# Side-chain substitutions in a minibinder against a MarR-family regulator

A lone tryptophan stands out among the arginines and alanines of the site studied here, on a MarR-family DNA-binding transcriptional regulator from Actinomycetes. The binder was a 64-residue protein built from two helices. All structures and binding effects described below were computed, and none was measured.

Target sequence: MVEQWRHERPDLDPSSMAVFARLTRAHLAASRAIAATLGRHGLNRGEFDVLASLRRSSAPYRLSPGDLARALVLSPAAMTNRLQRLEERGLVVRRPDPADGRFGVVELSGQGRALVDAAVTDHVATLDRLLDDVPEADRAGFTDVLAAVERTATGPE

Starting binder sequence: SDAETRQSLAEAKNLFEATLQDIYDDYDGYDLENDEQGKADYEADLQAAQDQYNYNLMLILDFR

The two are predicted to dock like this:
Amino acid sequence: MVEQWRHERPDLDPSSMAVFARLTRAHLAASRAIAATLGRHGLNRGEFDVLASLRRSSAPYRLSPGDLARALVLSPAAMTNRLQRLEERGLVVRRPDPADGRFGVVELSGQGRALVDAAVTDHVATLDRLLDDVPEADRAGFTDVLAAVERTATGPE
Amino acid sequence: SDAETRQSLAEAKNLFEATLQDIYDDYDGYDLENDEQGKADYEADLQAAQDQYNYNLMLILDFR
Repeated sequence: MVEQWRHERPDLDPSSMAVFARLTRAHLAASRAIAATLGRHGLNRGEFDVLASLRRSSAPYRLSPGDLARALVLSPAAMTNRLQRLEERGLVVRRPDPADGRFGVVELSGQGRALVDAAVTDHVATLDRLLDDVPEADRAGFTDVLAAVERTATGPE
Repeated sequence: SDAETRQSLAEAKNLFEATLQDIYDDYDGYDLENDEQGKADYEADLQAAQDQYNYNLMLILDFR
């Protein structure tokens, strides 16, 4: 723990370790809450991400499988299987694409739209509850801190 | 605390297992033996899940 490190290496400041431990614990706890919410709708995260992407694309809620794979950073093979499972559940349908007749487009079904609208409503409510004890004034600063860490960690520089 | 640590370890394991299951579902029935790129992508996804789990364990256990 931080106190153990202060005892064993008093030359070090372990406060940075504590920050990243808290980040990890918060991420894990939030992930469990989100999964439980999506699970009440019979969705895993990947299924929800496809339905939500279609829903956000405006009526008629259509995207190509390639656009979905790029947006969700998923291989073509994995996306094909995910879409097949969603189609078997009646949540999406395949439509011919006049511009590209080989692959077609994926469209949100009426049942899929009803499901994702309910799931998104509960998802937002879950995120709101996770932030209940975070004052509104602190939320932009928190987002900025996370973005700064991300830039440092993932930049080529 | 020990209880906080045990809960965080259980949550890390649950996330790892859920991530693996999602990968398995995404490749279920796919003919990986006849698609070298698909097999490479599958193995990379499995490795990324394992790496994330090992990293989460390291952080939880280092700050116990």

Each candidate was made from the best design so far and compared with it. Substitutions always refer to binder positions.

1. D62I replaced a helix 2 aspartate that only grazed target M1 and W5. Relative to the starting design, it was predicted to bind about the same and was not retained. The isoleucine made a backbone hydrogen bond to target W5, while binder E4 lost its salt bridge to target R22, changes that may have offset each other.

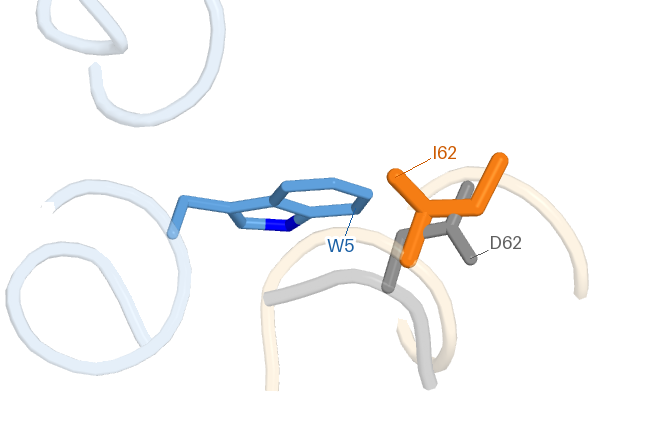
D62I beside target W5, with the old side chain in gray, the new one in orange and the target in blue. Dashes in these pictures mark polar contacts in a single prediction; a bond that most other predictions lack is treated as absent in the text.

2. D26L replaced a helix 1 aspartate that lay against target A78, made a backbone hydrogen bond to N81 and formed salt bridges with R82 and R85. Against the starting design, predicted binding was weaker. No reliable bound structure emerged, but leucine cannot pair with arginine, so the lost charge was a likely cause.

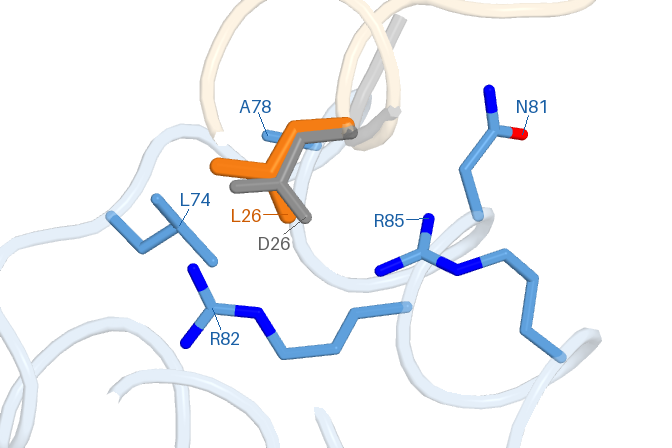
D26L laid onto the earlier design's pose, among target L74, A78, N81, R82 and R85.

3. E11M and D41Y were introduced together. In helix 1, E11 had contacted target L28 and A29 and formed a salt bridge with R32; in helix 2, D41 had touched target S75. With both installed, the candidate was expected to be an inferior binder. Its placement was uncertain, and this comparison alone could not separate the two effects.

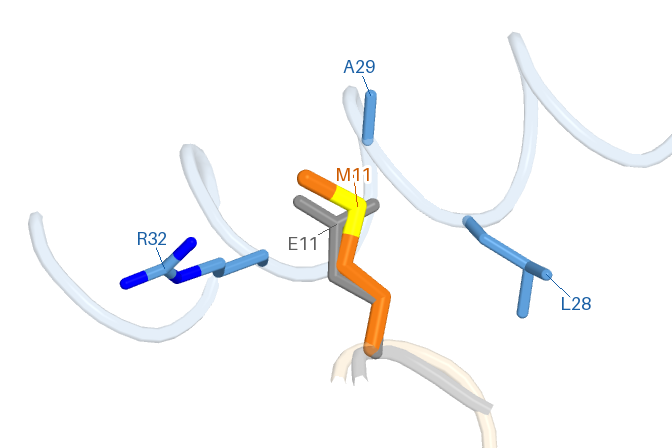
E11M with target L28, A29 and R32.

4. D26H put histidine in place of the aspartate bridging target R82 and R85. Relative to the starting design, it seemed in the model to disfavor complex formation. New contacts could not be assigned with confidence. Histidine is polar but mostly uncharged, which suggested that polarity alone did not satisfy these arginines.

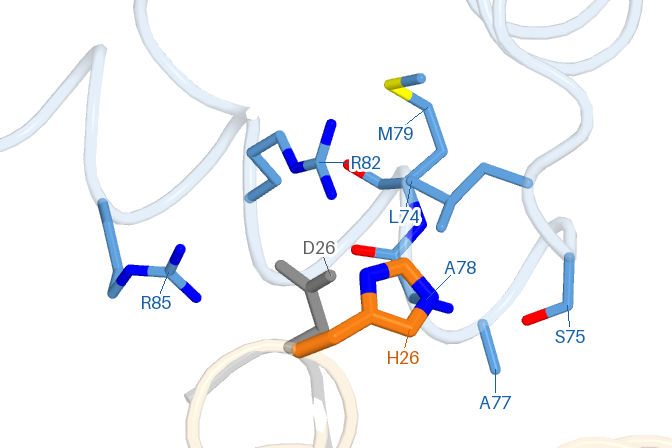
D26H laid onto the earlier design's pose, near target residues including A78, R82 and R85.

5. E11M alone replaced the glutamate that met target L28, A29 and R32. It was predicted to bind worse than the starting design and gave no dependable pose. Methionine's nonpolar chain presumably could not make up for the salt bridge. This substitution sufficed to explain candidate 3, leaving the effect of D41Y unknown.

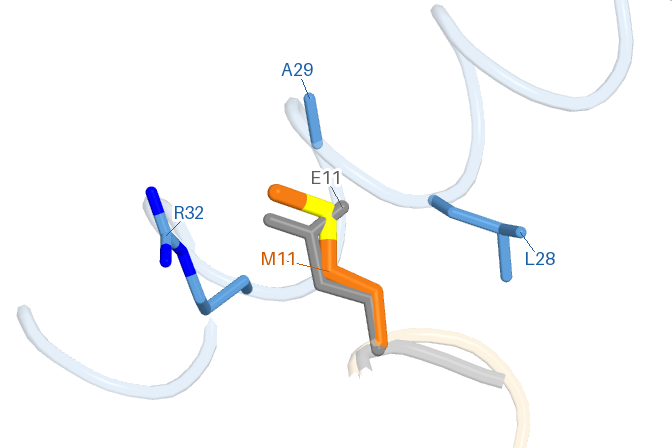
E11M beside target L28, A29 and R32.

6. E11D shortened the same glutamate, the partner of target R32, by one methylene group. Against the starting design, computed binding was stronger, and this became the best design so far. Aspartate kept the salt bridge and the contact with target L28 but no longer reached A29, while binder E4 lost its bridge to target R22. The shorter chain may have supplied the same charge with less flexibility to surrender on binding.

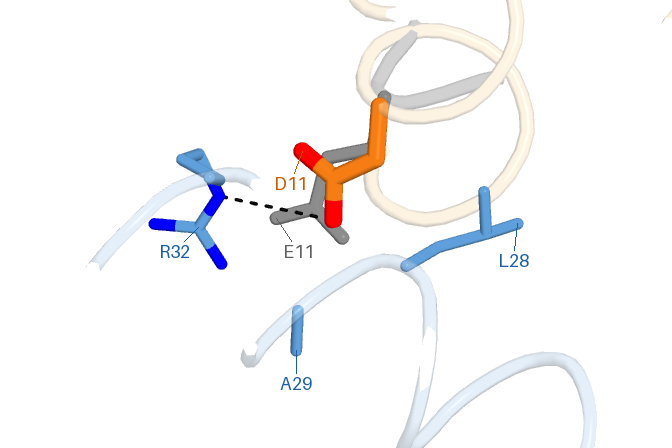
E11D with target L28, A29 and R32.

7. A12M and D26A changed two helix 1 residues: an alanine resting on target L28 and the aspartate paired with target R82 and R85. With both installed, the candidate was expected to be a far inferior binder. It could not be placed reliably. Lost charge at position 26 and crowding at position 12 were both plausible causes, but neither substitution was tested alone.

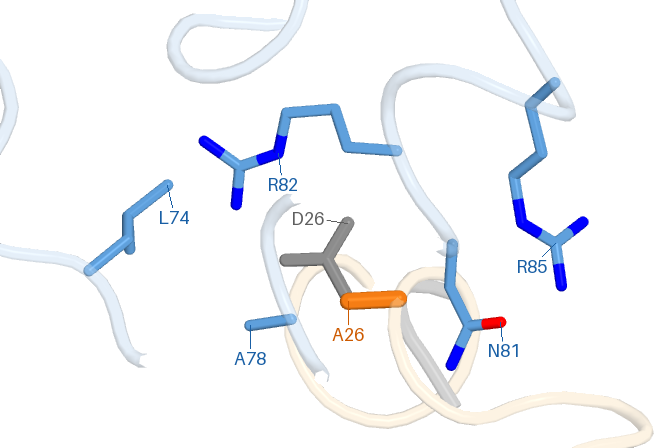
D26A among target L74, A78, N81, R82 and R85.

8. L59M replaced a helix 2 leucine that lay against target T24. Relative to the best design so far, it was predicted to favor complex formation and was carried forward with E11D. Methionine retained the contact and also reached target F20. Its longer, unbranched chain probably fitted this largely nonpolar patch more closely.

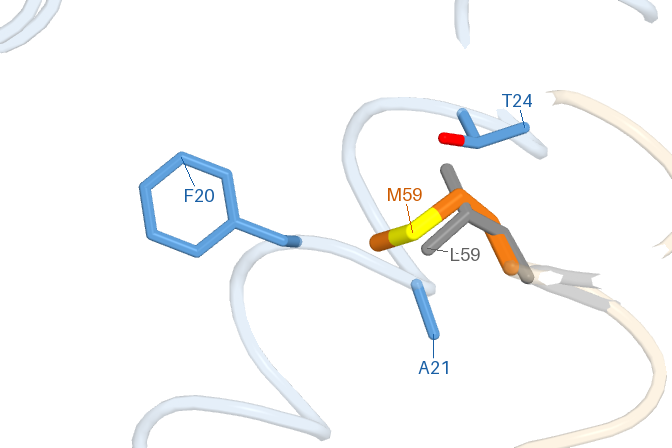
L59M beside target F20, A21 and T24.

9. A12F put an aromatic ring on the alanine that touched target L28. It was predicted to bind far worse than the best design so far. No trustworthy pose was obtained, although a ring too large for the gap between the binder and target helices would account for the result, and would also agree with candidate 7.

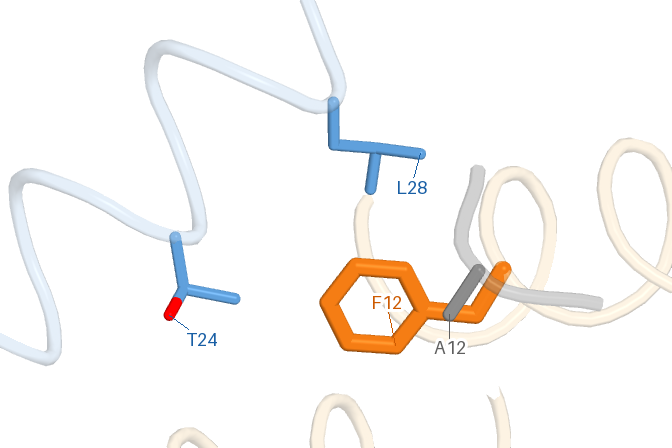
A12F with target T24 and L28.

10. Y30L and D62L changed a loop tyrosine resting on target A77 and the helix 2 aspartate that brushed target M1. Against the best design so far, modelled binding was roughly equivalent, and neither was kept. L30 contacted target A77 and N81, whereas L62 only skimmed target M1, V2, M17 and A21. Binder I60 gained a backbone hydrogen bond to target R25, with no evident net benefit.

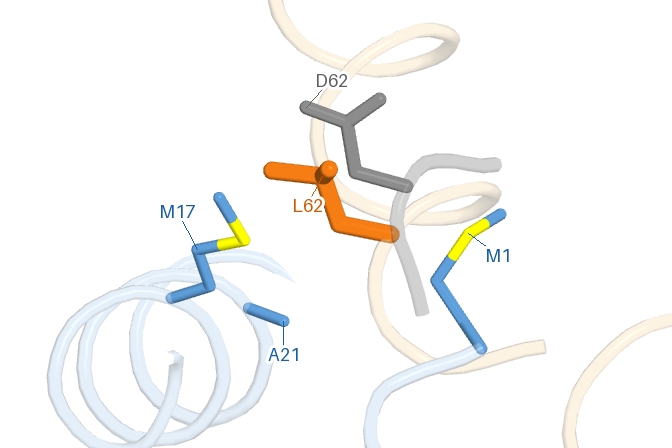
D62L near target M1, M17 and A21.

11. D25Y replaced a helix 1 aspartate with a backbone hydrogen bond to target R85, and M59L reverted the methionine touching target F20 and T24. With both installed, the binder was predicted to be markedly inferior. Y25 kept the hydrogen bond and lay against target R85, whose salt bridge moved from binder D26 to D28. L59 no longer reached target F20. Binder N56 and I60 left target L28, although binder L15 gained that contact and E4 paired with target R25. The reversion probably contributed, given candidate 8, and the disturbed arginine pairing may have added to the loss.

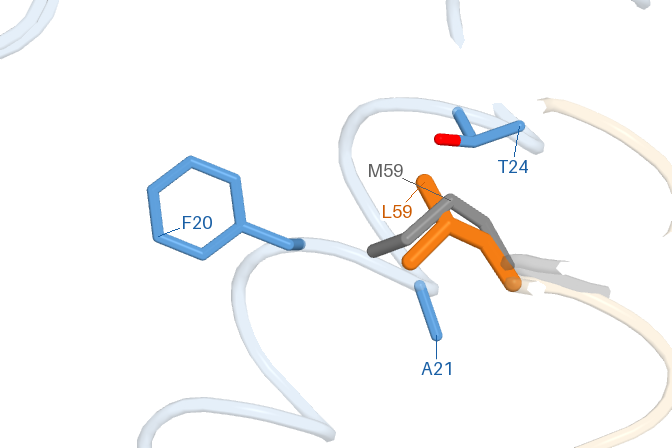
M59L with target F20, A21 and T24.

12. L15Y and D22E both altered helix 1, where L15 had scarcely reached target L28 and S31, and D22 had touched and hydrogen-bonded to target N44. Relative to the best design so far, the pair seemed in the model to favor complex formation, and both were carried forward. Y15 settled against target L28 and S31. E22 still touched target N44 but now hydrogen-bonded to the backbone of G46, probably through its extra reach. Binder A12 and I60 lost contact with target L28. This comparison alone could not credit either substitution.

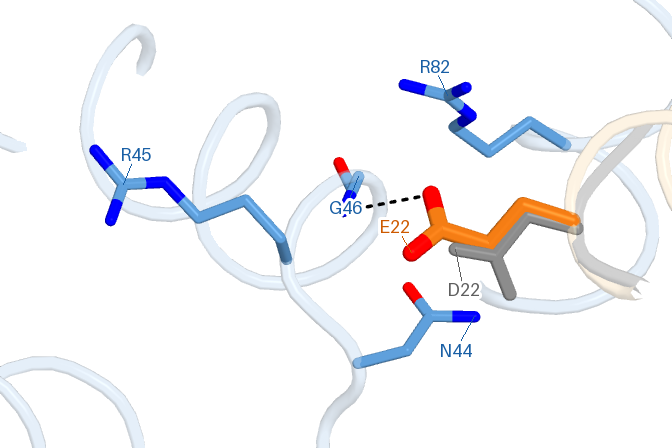
D22E among target N44, R45, G46 and R82.

13. D11E lengthened the aspartate that contacted target L28 and paired with R32. Against the best design so far, predicted binding was weaker. Glutamate kept the salt bridge but touched target A29 instead of L28. Together with candidate 6, this suggested that length mattered here as well as charge.

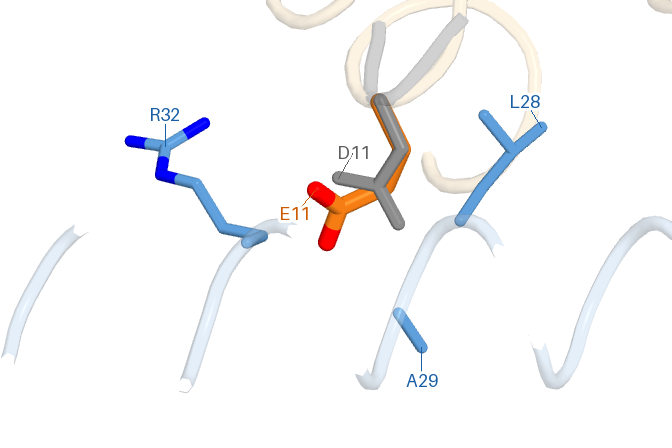
D11E beside target L28, A29 and R32.

14. F63T replaced a phenylalanine at the end of helix 2 that lay over target A18 and A21. With threonine installed, the candidate was expected to be a roughly equivalent binder and was not retained. T63 touched target M1 instead. The contacts did not explain why the ring was dispensable.

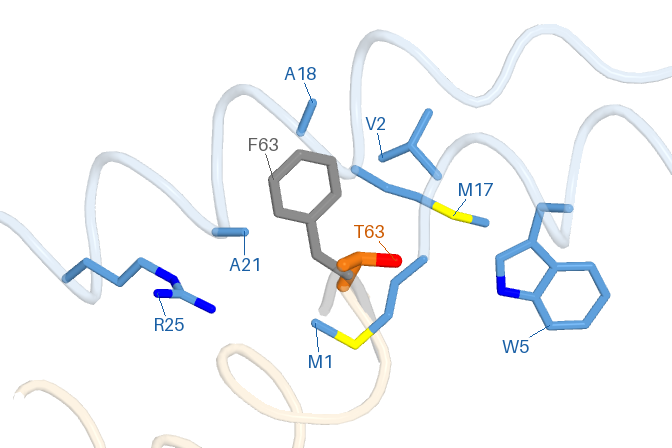
F63T near target residues including M1, W5, A18 and A21.

15. Y15L reverted the tyrosine lying against target L28 and S31, with E22 still in place. It was predicted to leave complex formation essentially unaffected, so tyrosine stayed. Leucine made only glancing contact with target H27, L28 and S31, but binder A12 and I60 regained target L28, perhaps in compensation. D22E was therefore the likelier source of the gain in candidate 12.

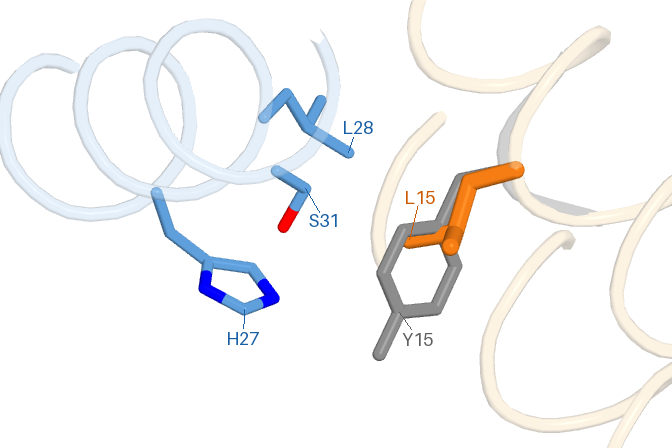
Y15L with target H27, L28 and S31.

16. Y30L alone replaced the loop tyrosine on target A77. Relative to the best design so far, it was predicted to bind about the same and was not adopted. Leucine preserved the contact, suggesting that this small nonpolar surface required neither a ring nor a hydroxyl group.

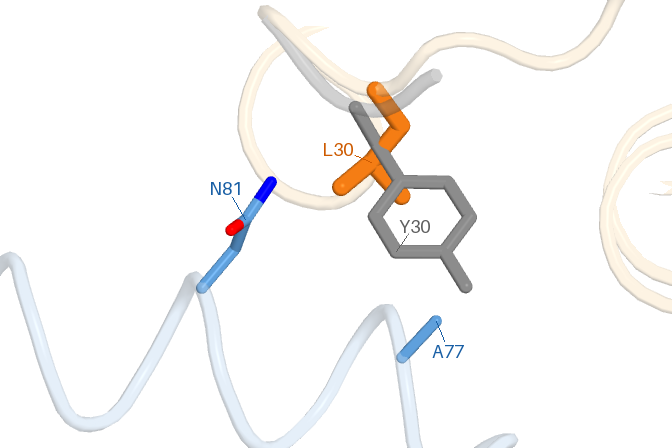
Y30L beside target A77 and N81.

The best design overall was candidate 12, carrying E11D, L15Y, D22E and L59M. It was predicted to bind far better than the starting design, and its interface was modelled with confidence.

Final binder sequence: SDAETRQSLADAKNYFEATLQEIYDDYDGYDLENDEQGKADYEADLQAAQDQYNYNLMMILDFR

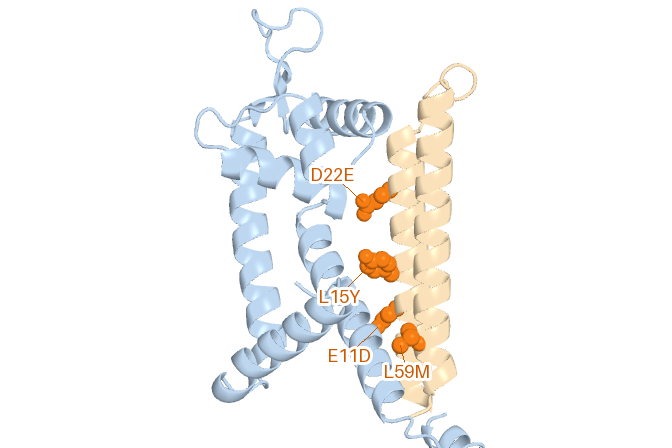
The final complex, with the target in pale blue, the binder in pale orange and the side chains that differ from the start as orange spheres.

For this target, the predictions favored a binder with acids of the appropriate length along helix 1: aspartate at position 26 for target R82 and R85, aspartate at position 11 for target R32, and probably glutamate at position 22 to reach the backbone of target G46. On helix 2, they favored a flexible, nonpolar methionine at position 59, against target F20, A21 and T24. Binder positions 15, 30, 62 and 63 tolerated the alternatives tried. The predictions argued against removing the charge at position 11 or 26, lengthening the acid at position 11, or replacing the small alanine at position 12 with a bulky ring. Tyrosine at position 25 remained suspect, although it was never tested alone.